Reshaping a minibinder against an Aliikangiella monooxygenase

The target is an antibiotic biosynthesis monooxygenase from Aliikangiella, or possibly one domain of it: MIRVIIERQINDGCFHDYLDLIRRARKQATAIDGFIAGELLHEKSNENHAVIISSWENCESWESWLNSEERKAVMSDMRPLLENDEKITVLESSQLLS

The starting design is an 81-residue helical minibinder: DLLDFIRRNFPEEDRRAFLILARVALRLLRKARSPGEVARAVSQFVRNVSRFATPDNPEAVARLVELFKRLARRVRRRLGR

The site joins two stretches of the target. One runs from a loop of Asn11, Asp12 and Gly13 into a helix carrying Cys14, His16 and Asp17. The other has Asp77, Arg79, Pro80 and Leu81 in a helix, followed by Leu82 and Glu83 in a loop. The binder faces them with its second and third helices.

Every structure and outcome here is computed, and none is measured at the bench. Each candidate makes one or more swaps in the reference, the best binder so far, and is compared with it.

The first candidate, A17P, is predicted to bind more strongly than the starting design. The binder's Ala17, in helix 2, only grazes target Pro80, and proline does the same, so the contacts don't explain the gain. Proline restricts the backbone and may subtly adjust how the helix sits. A17P becomes the reference.

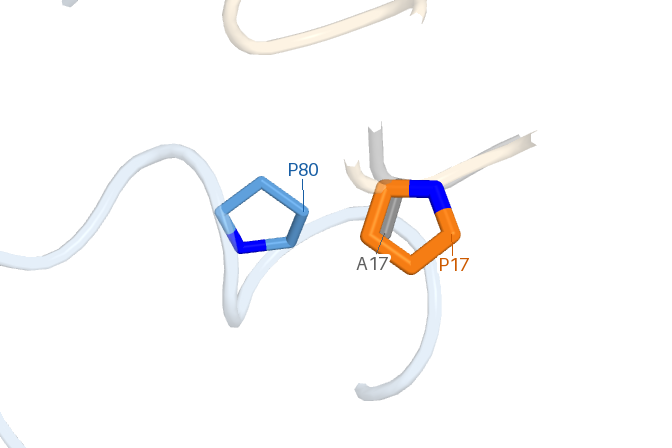
A17P beside target Pro80, with the old side chain in gray, the new one in orange and target residues in blue. Each close-up shows one of several predicted models, with close polar atoms joined by dashes; the description keeps to bonds found in a majority of the models.

Relative to that reference, Q44N/R51K/R73A strengthens the predicted association. In helix 3, Gln44 lay against target Asn11 and Asp12 and hydrogen-bonded to the Asp12 backbone. The shorter Asn44 keeps that bond and also reaches the Asp12 side chain. Arg51 bonded to the backbone of target Arg79 and Leu82, but put its positive charge close to that of Arg79, whereas Lys51 just brushes target Asn11, Leu82 and Glu83. Position 73, in helix 4, has no lasting contact either way.

Along helix 2, Ile20 now meets target Leu81, Val24 meets Asp17, and Leu28 moves from Asp12 to Gly13. Better hydrogen bonding and less repulsion are both plausible causes, though no single swap can take the credit. All three are carried forward.

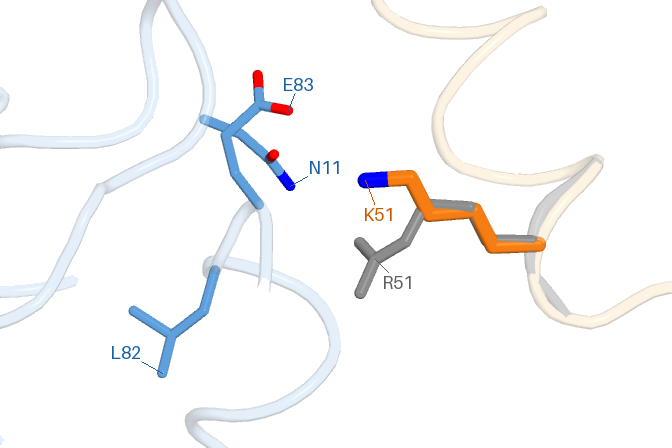
R51K near target Asn11, Leu82 and Glu83, with the old binder laid onto the new pose.

In the V24I variant, predicted recognition of the target is much poorer. Val24 in helix 2 rests on target Asp17, and isoleucine touches Cys14 as well. Although Lys51 picks up a bond to the target's Glu83 backbone, Ile20 leaves Leu81 and Asn44 loses its bonds to Asp12. The extra methyl group seems to wedge the surfaces apart, and valine stays.

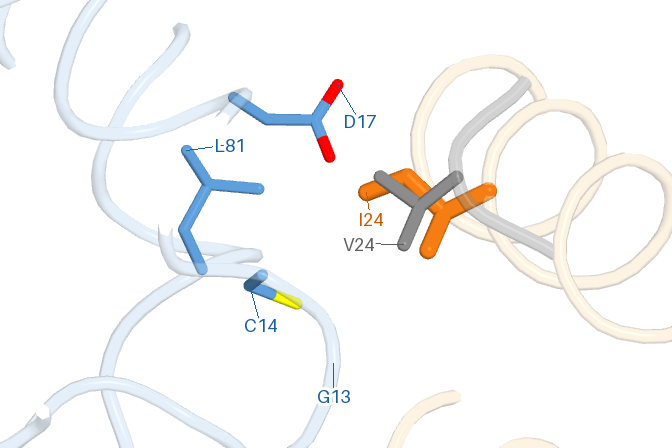
V24I among target Gly13, Cys14, Asp17 and Leu81.

Judged against the reference, V75A brings essentially no change in predicted binding. Position 75 is in helix 4, where neither valine nor alanine keeps in touch with the target. With nothing gained, the swap is not kept.

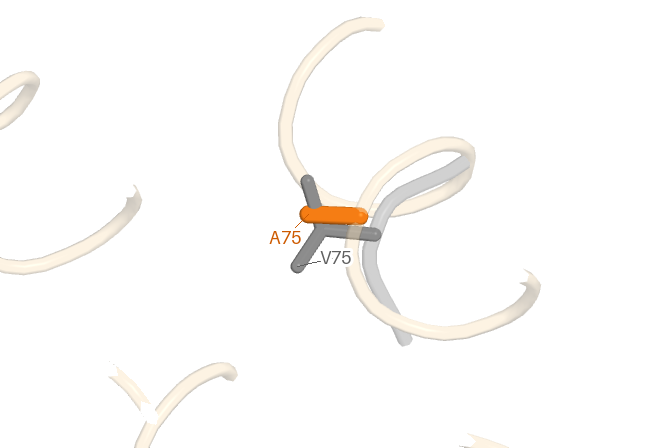
V75A, with no target residue close enough to be drawn.

Under L21M, the interface is expected to become far weaker. Leu21 in helix 2 sits against the ring of target Pro80, as does methionine, but Ile20 loses target Leu81 and Asn44 loses the Asp12 side chain. A branched leucine may brace this patch better than a flexible, linear methionine. The reference is unchanged.

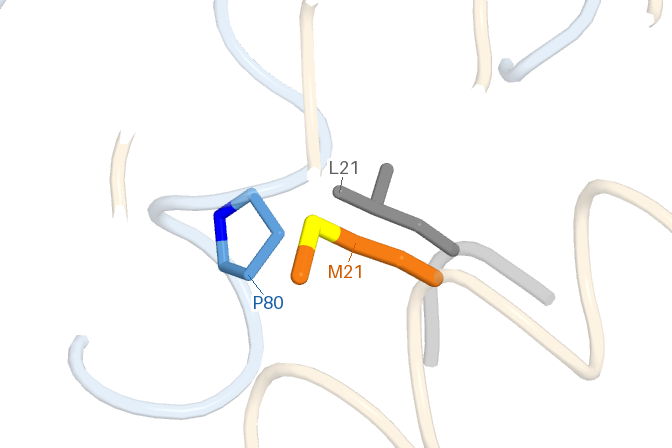
L21M next to target Pro80.

F52A comes out far weaker than the reference in the prediction. Phe52 in helix 3 covers target Arg79 and Pro80, a natural place for an aromatic ring, and alanine reaches neither. Lys51 gains a bond to the target's Leu82 backbone, but Ile20 slips off Pro80 and Asn44 off the Asp12 side chain. The ring appears to steady the wider interface, and it stays.

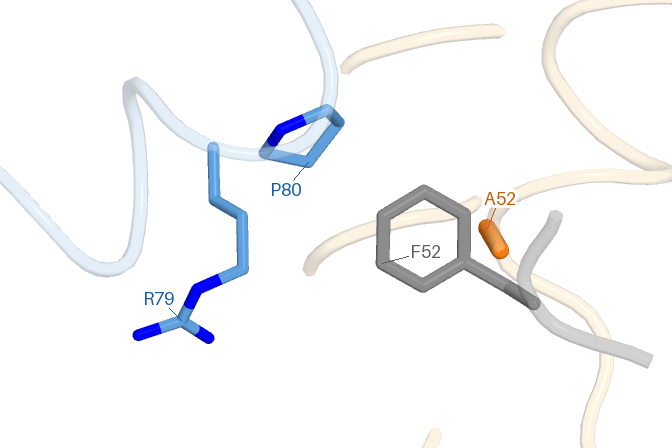
F52A opposite target Arg79 and Pro80.

R27I/R40K/N48Y greatly weakens the modelled association. In the reference, Arg27 in helix 2 forms a salt bridge with target Asp17, lies along His16 and bonds to the Gly13 backbone. In helix 3, Arg40 pairs with target Asp12 and Asn48 hydrogen-bonds to Asn11. The variant cannot be placed reliably on the target, so its contacts are unknown. Isoleucine cannot form a salt bridge, but the blame could lie with any of the swaps, and the set is dropped.

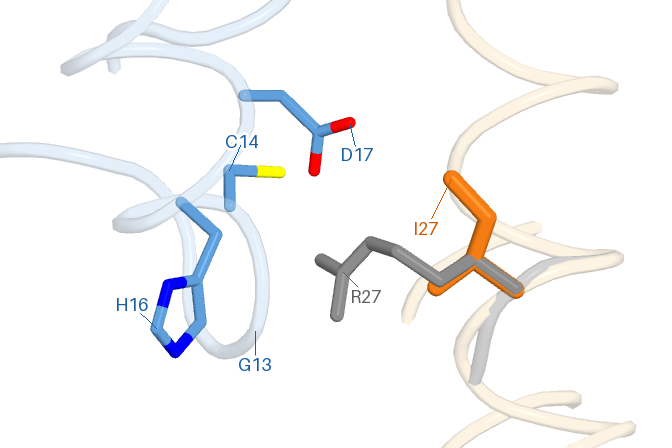
R27I near target Gly13, Cys14, His16 and Asp17, with the variant laid onto the earlier design's pose.

With F52G, computed recognition is much poorer. Glycine gives up the ring's contact with target Arg79 and Pro80, and it also tends to loosen a helix. Lys51 finds a salt bridge with target Glu83, while Asn44 loses the Asp12 side chain. As with alanine, a new polar contact nearby does not appear to make up for the missing ring, so Phe52 remains.

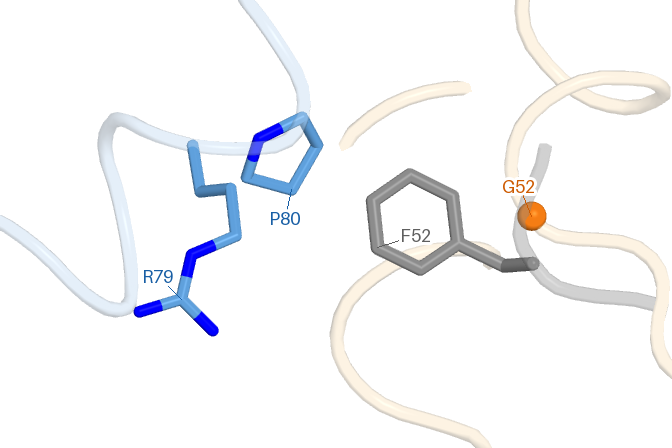
F52G opposite target Arg79 and Pro80.

Against the reference, R40S sharply diminishes predicted binding. Arginine's long, positive side chain suits target Asp12, while serine is short and neutral and makes no steady contact. Asn44 also loses its bond to that side chain, which suggests that the salt bridge holds the aspartate where Asn44 can reach it. Arg40 is retained.

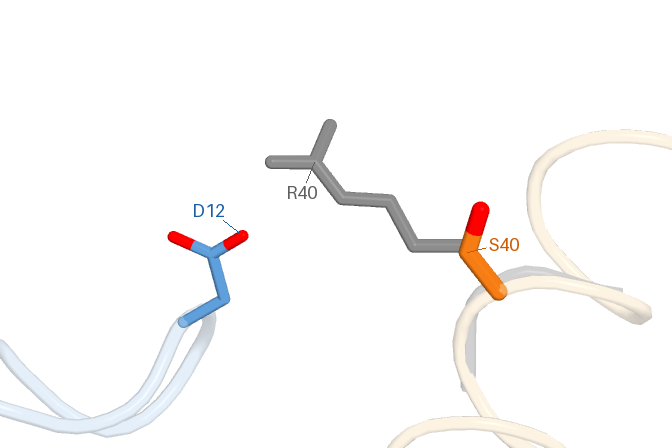
R40S across from target Asp12.

Under R16E/L21F/R40N, the modelled interface becomes much weaker, and no dependable pose emerges. Arg16 in helix 2 had a salt bridge with target Asp77, where glutamate would bring a like charge. Phenylalanine adds bulk where Leu21 met target Pro80, and Asn40 lacks the charge that paired with target Asp12. Any of these could be costly, and none is kept.

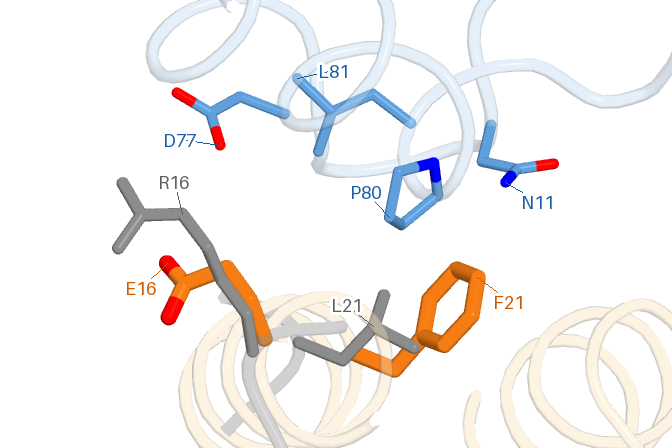
L21F and R16E, with target Asn11, Asp77, Pro80 and Leu81.

L28Q is predicted to be far weaker than the reference. Leu28 in helix 2 lies against target Gly13, whose lack of a side chain leaves the backbone exposed. Glutamine trades that packing for a hydrogen bond to the backbone. The lost close fit may matter, though the contacts hardly explain so large a drop. The swap is set aside.

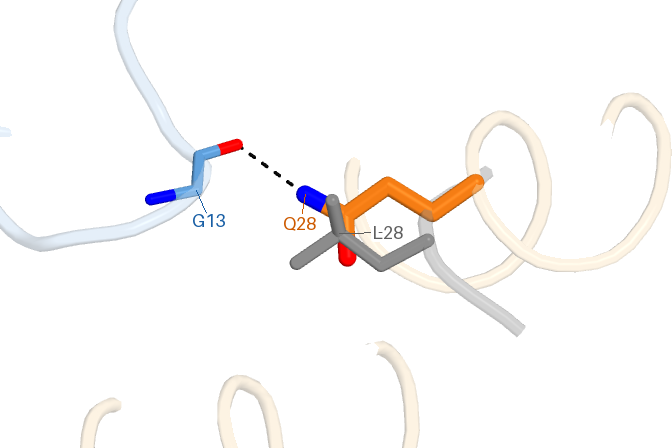
L28Q beside target Gly13.

R70A leaves the predicted association about where it was. Neither arginine nor alanine at this helix 4 position holds any contact with the target. Phe52 loses its touch on target Arg79 at no evident cost, hinting that Pro80 is its more important partner. The reference stands.

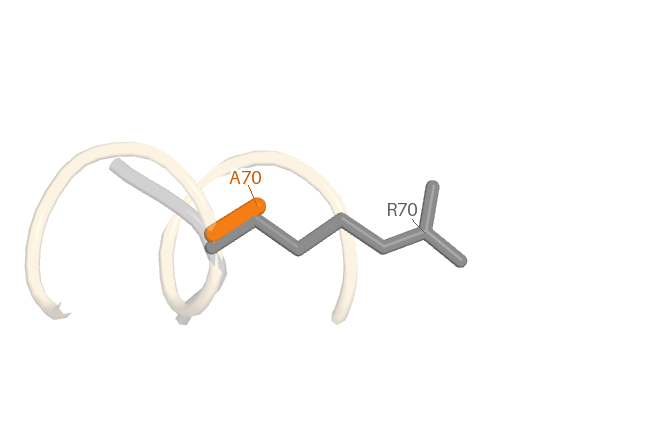
R70A, with no target residue near enough to appear.

In the R40Y variant, recognition is expected to be far poorer. Tyrosine looks well engaged, lying on target Asp12 and bonding to its side chain and to the backbone of Asp12 and Gly13. Yet the salt bridge is gone, and Asn44 again loses its bond to the Asp12 side chain. Together with serine, this suggests that neutral contacts are a poor substitute for arginine's charge, and Arg40 stays.

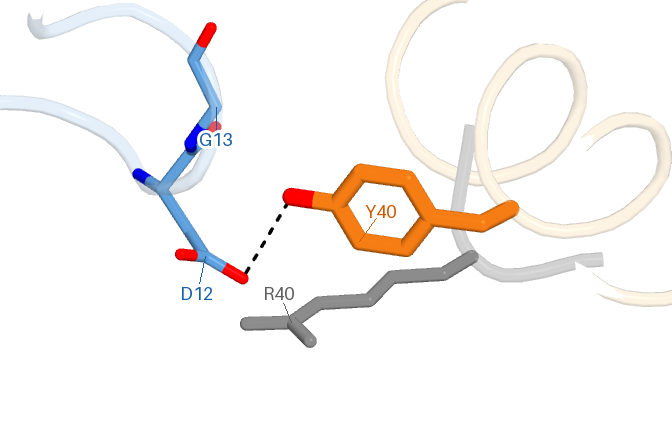
R40Y beside target Asp12 and Gly13.

Judged against the reference, R27Q/L28I/R40K greatly reduces predicted binding and leaves the binder's position uncertain. Gln27 lacks the charge that paired with target Asp17, Ile28 changes the shape facing target Gly13, and Lys40 offers target Asp12 a positive charge without arginine's forked tip. Their separate effects cannot be told apart, and all are discarded.

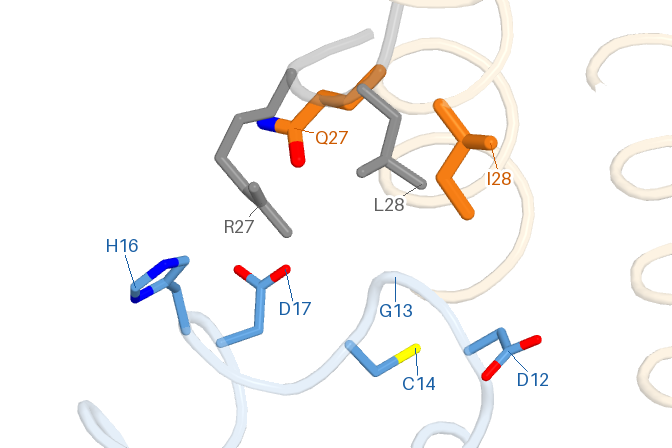
R27Q and L28I, with target Asp12, Gly13, Cys14, His16 and Asp17.

Under P17G/N48D, the computed interface becomes much weaker. Gly17 grazes target Pro80 as proline did, and Asp48 keeps the hydrogen bond to target Asn11 while also packing against it. Ile20, however, loses Pro80. Glycine may loosen helix 2, or the new negative charge may sit poorly near target Asp12. The pair is not carried forward.

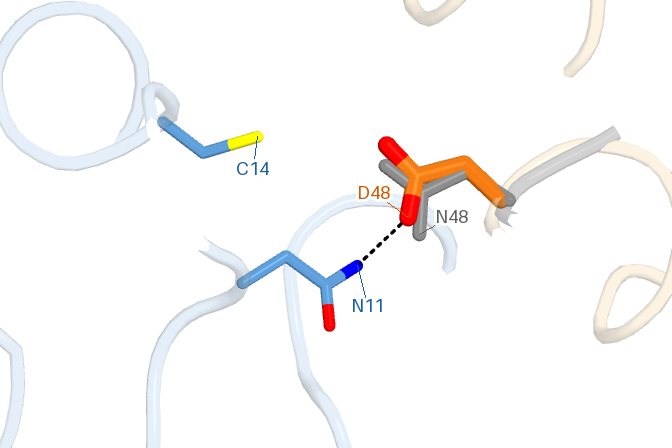
N48D near target Asn11 and Cys14.

R16I/L28D/F52I is far weaker than the reference by prediction, with no trustworthy pose. Ile16 cannot form the salt bridge to target Asp77, Asp28 puts an acid where leucine met target Gly13, and Ile52 replaces the flat ring over target Arg79 and Pro80. The last fits the earlier losses at position 52, but is not isolated here. The reference holds.

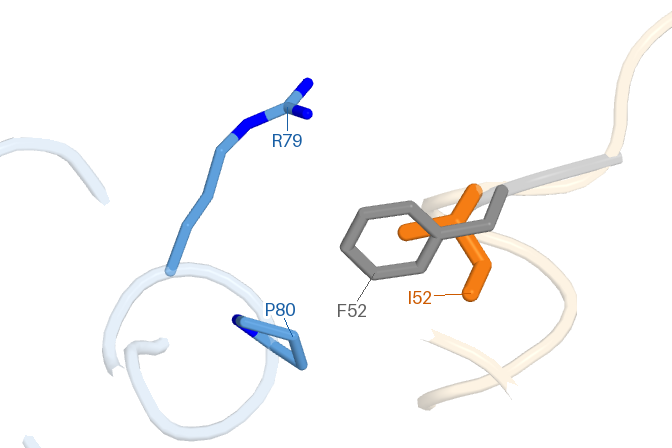
F52I near target Arg79 and Pro80, with the variant laid onto the earlier design's pose.

Relative to the reference, N48Y strengthens the predicted association. Asn48 hydrogen-bonded to target Asn11, whereas tyrosine packs against that residue and bonds to the Asp12 backbone. A ring tipped with a hydroxyl seems well suited to covering a polar loop. The failure of R27I/R40K/N48Y therefore probably came from one or both of the other swaps. Tyr48 joins the reference.

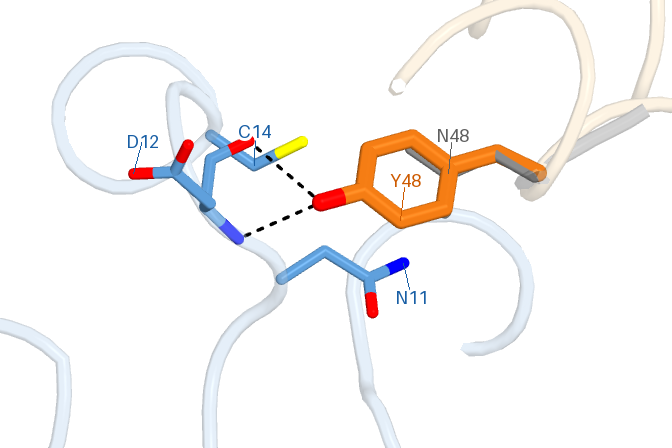
N48Y with target Asn11, Asp12 and Cys14.

In the L28N/A53E variant, modelled recognition is better. Asn28 keeps leucine's packing on target Gly13 and adds a hydrogen bond to its backbone, which Arg27 no longer makes. Val24 gains contact with target Cys14. Position 53, in a binder loop, stays clear of the target as either residue. Asparagine may be short enough to both pack and bond where glutamine only bonded, but Glu53 could contribute indirectly, and Tyr48 is now present too. Both swaps are kept.

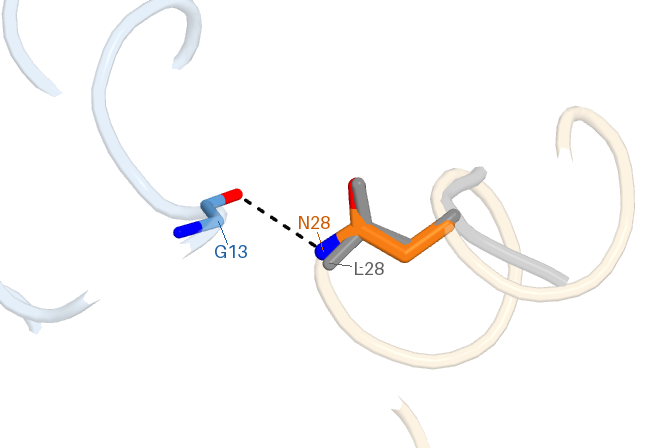
L28N beside target Gly13.

Judged against this reference, I20T diminishes predicted binding. Ile20 in helix 2 spans target Asp77, Pro80 and Leu81, and threonine reaches only the latter two. Being smaller and more polar, it probably fills this largely nonpolar patch less well. Isoleucine stays.

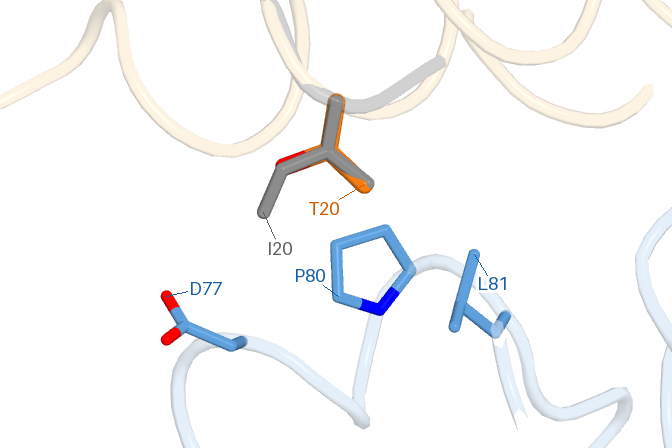
I20T with target Asp77, Pro80 and Leu81.

The best design overall carries A17P/L28N/Q44N/N48Y/R51K/A53E/R73A. It has a confidently modelled interface and is predicted to bind far better than the start: DLLDFIRRNFPEEDRRPFLILARVALRNLRKARSPGEVARAVSNFVRYVSKFETPDNPEAVARLVELFKRLAARVRRRLGR

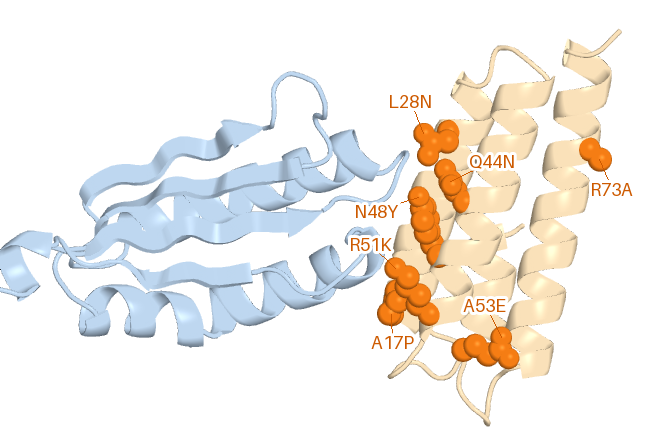
The final complex, with the target in pale blue, the binder in pale orange and side chains that differ from the start as orange spheres.

Against this target, the predictions favor nonpolar cover around Pro80: the binder's Ile20, a branched Leu21 and an aromatic Phe52, with a compact Val24 against target Cys14 and Asp17. They favor arginine facing the target's aspartates, most clearly Arg40 at Asp12. Arg16 at Asp77 and Arg27 at Asp17 fit the same picture, though neither was changed alone.

Along the target's Asn11 to Gly13 loop, the preference is for side chains that fit closely and hydrogen-bond. Tyr48 has direct support, while Asn44 and Asn28 arrived with other swaps, as did Lys51, which ends up bonded to the target's Glu83 backbone. Proline is preferred to alanine at binder position 17, and the helix 4 positions tried alone matter little.

The predictions argue against a neutral residue at 40, removing the ring at 52, extra bulk at 24, methionine at 21, glutamine at 28 and threonine at 20. They also advise caution with any swap that adds a local contact while pulling Asn44 away from target Asp12.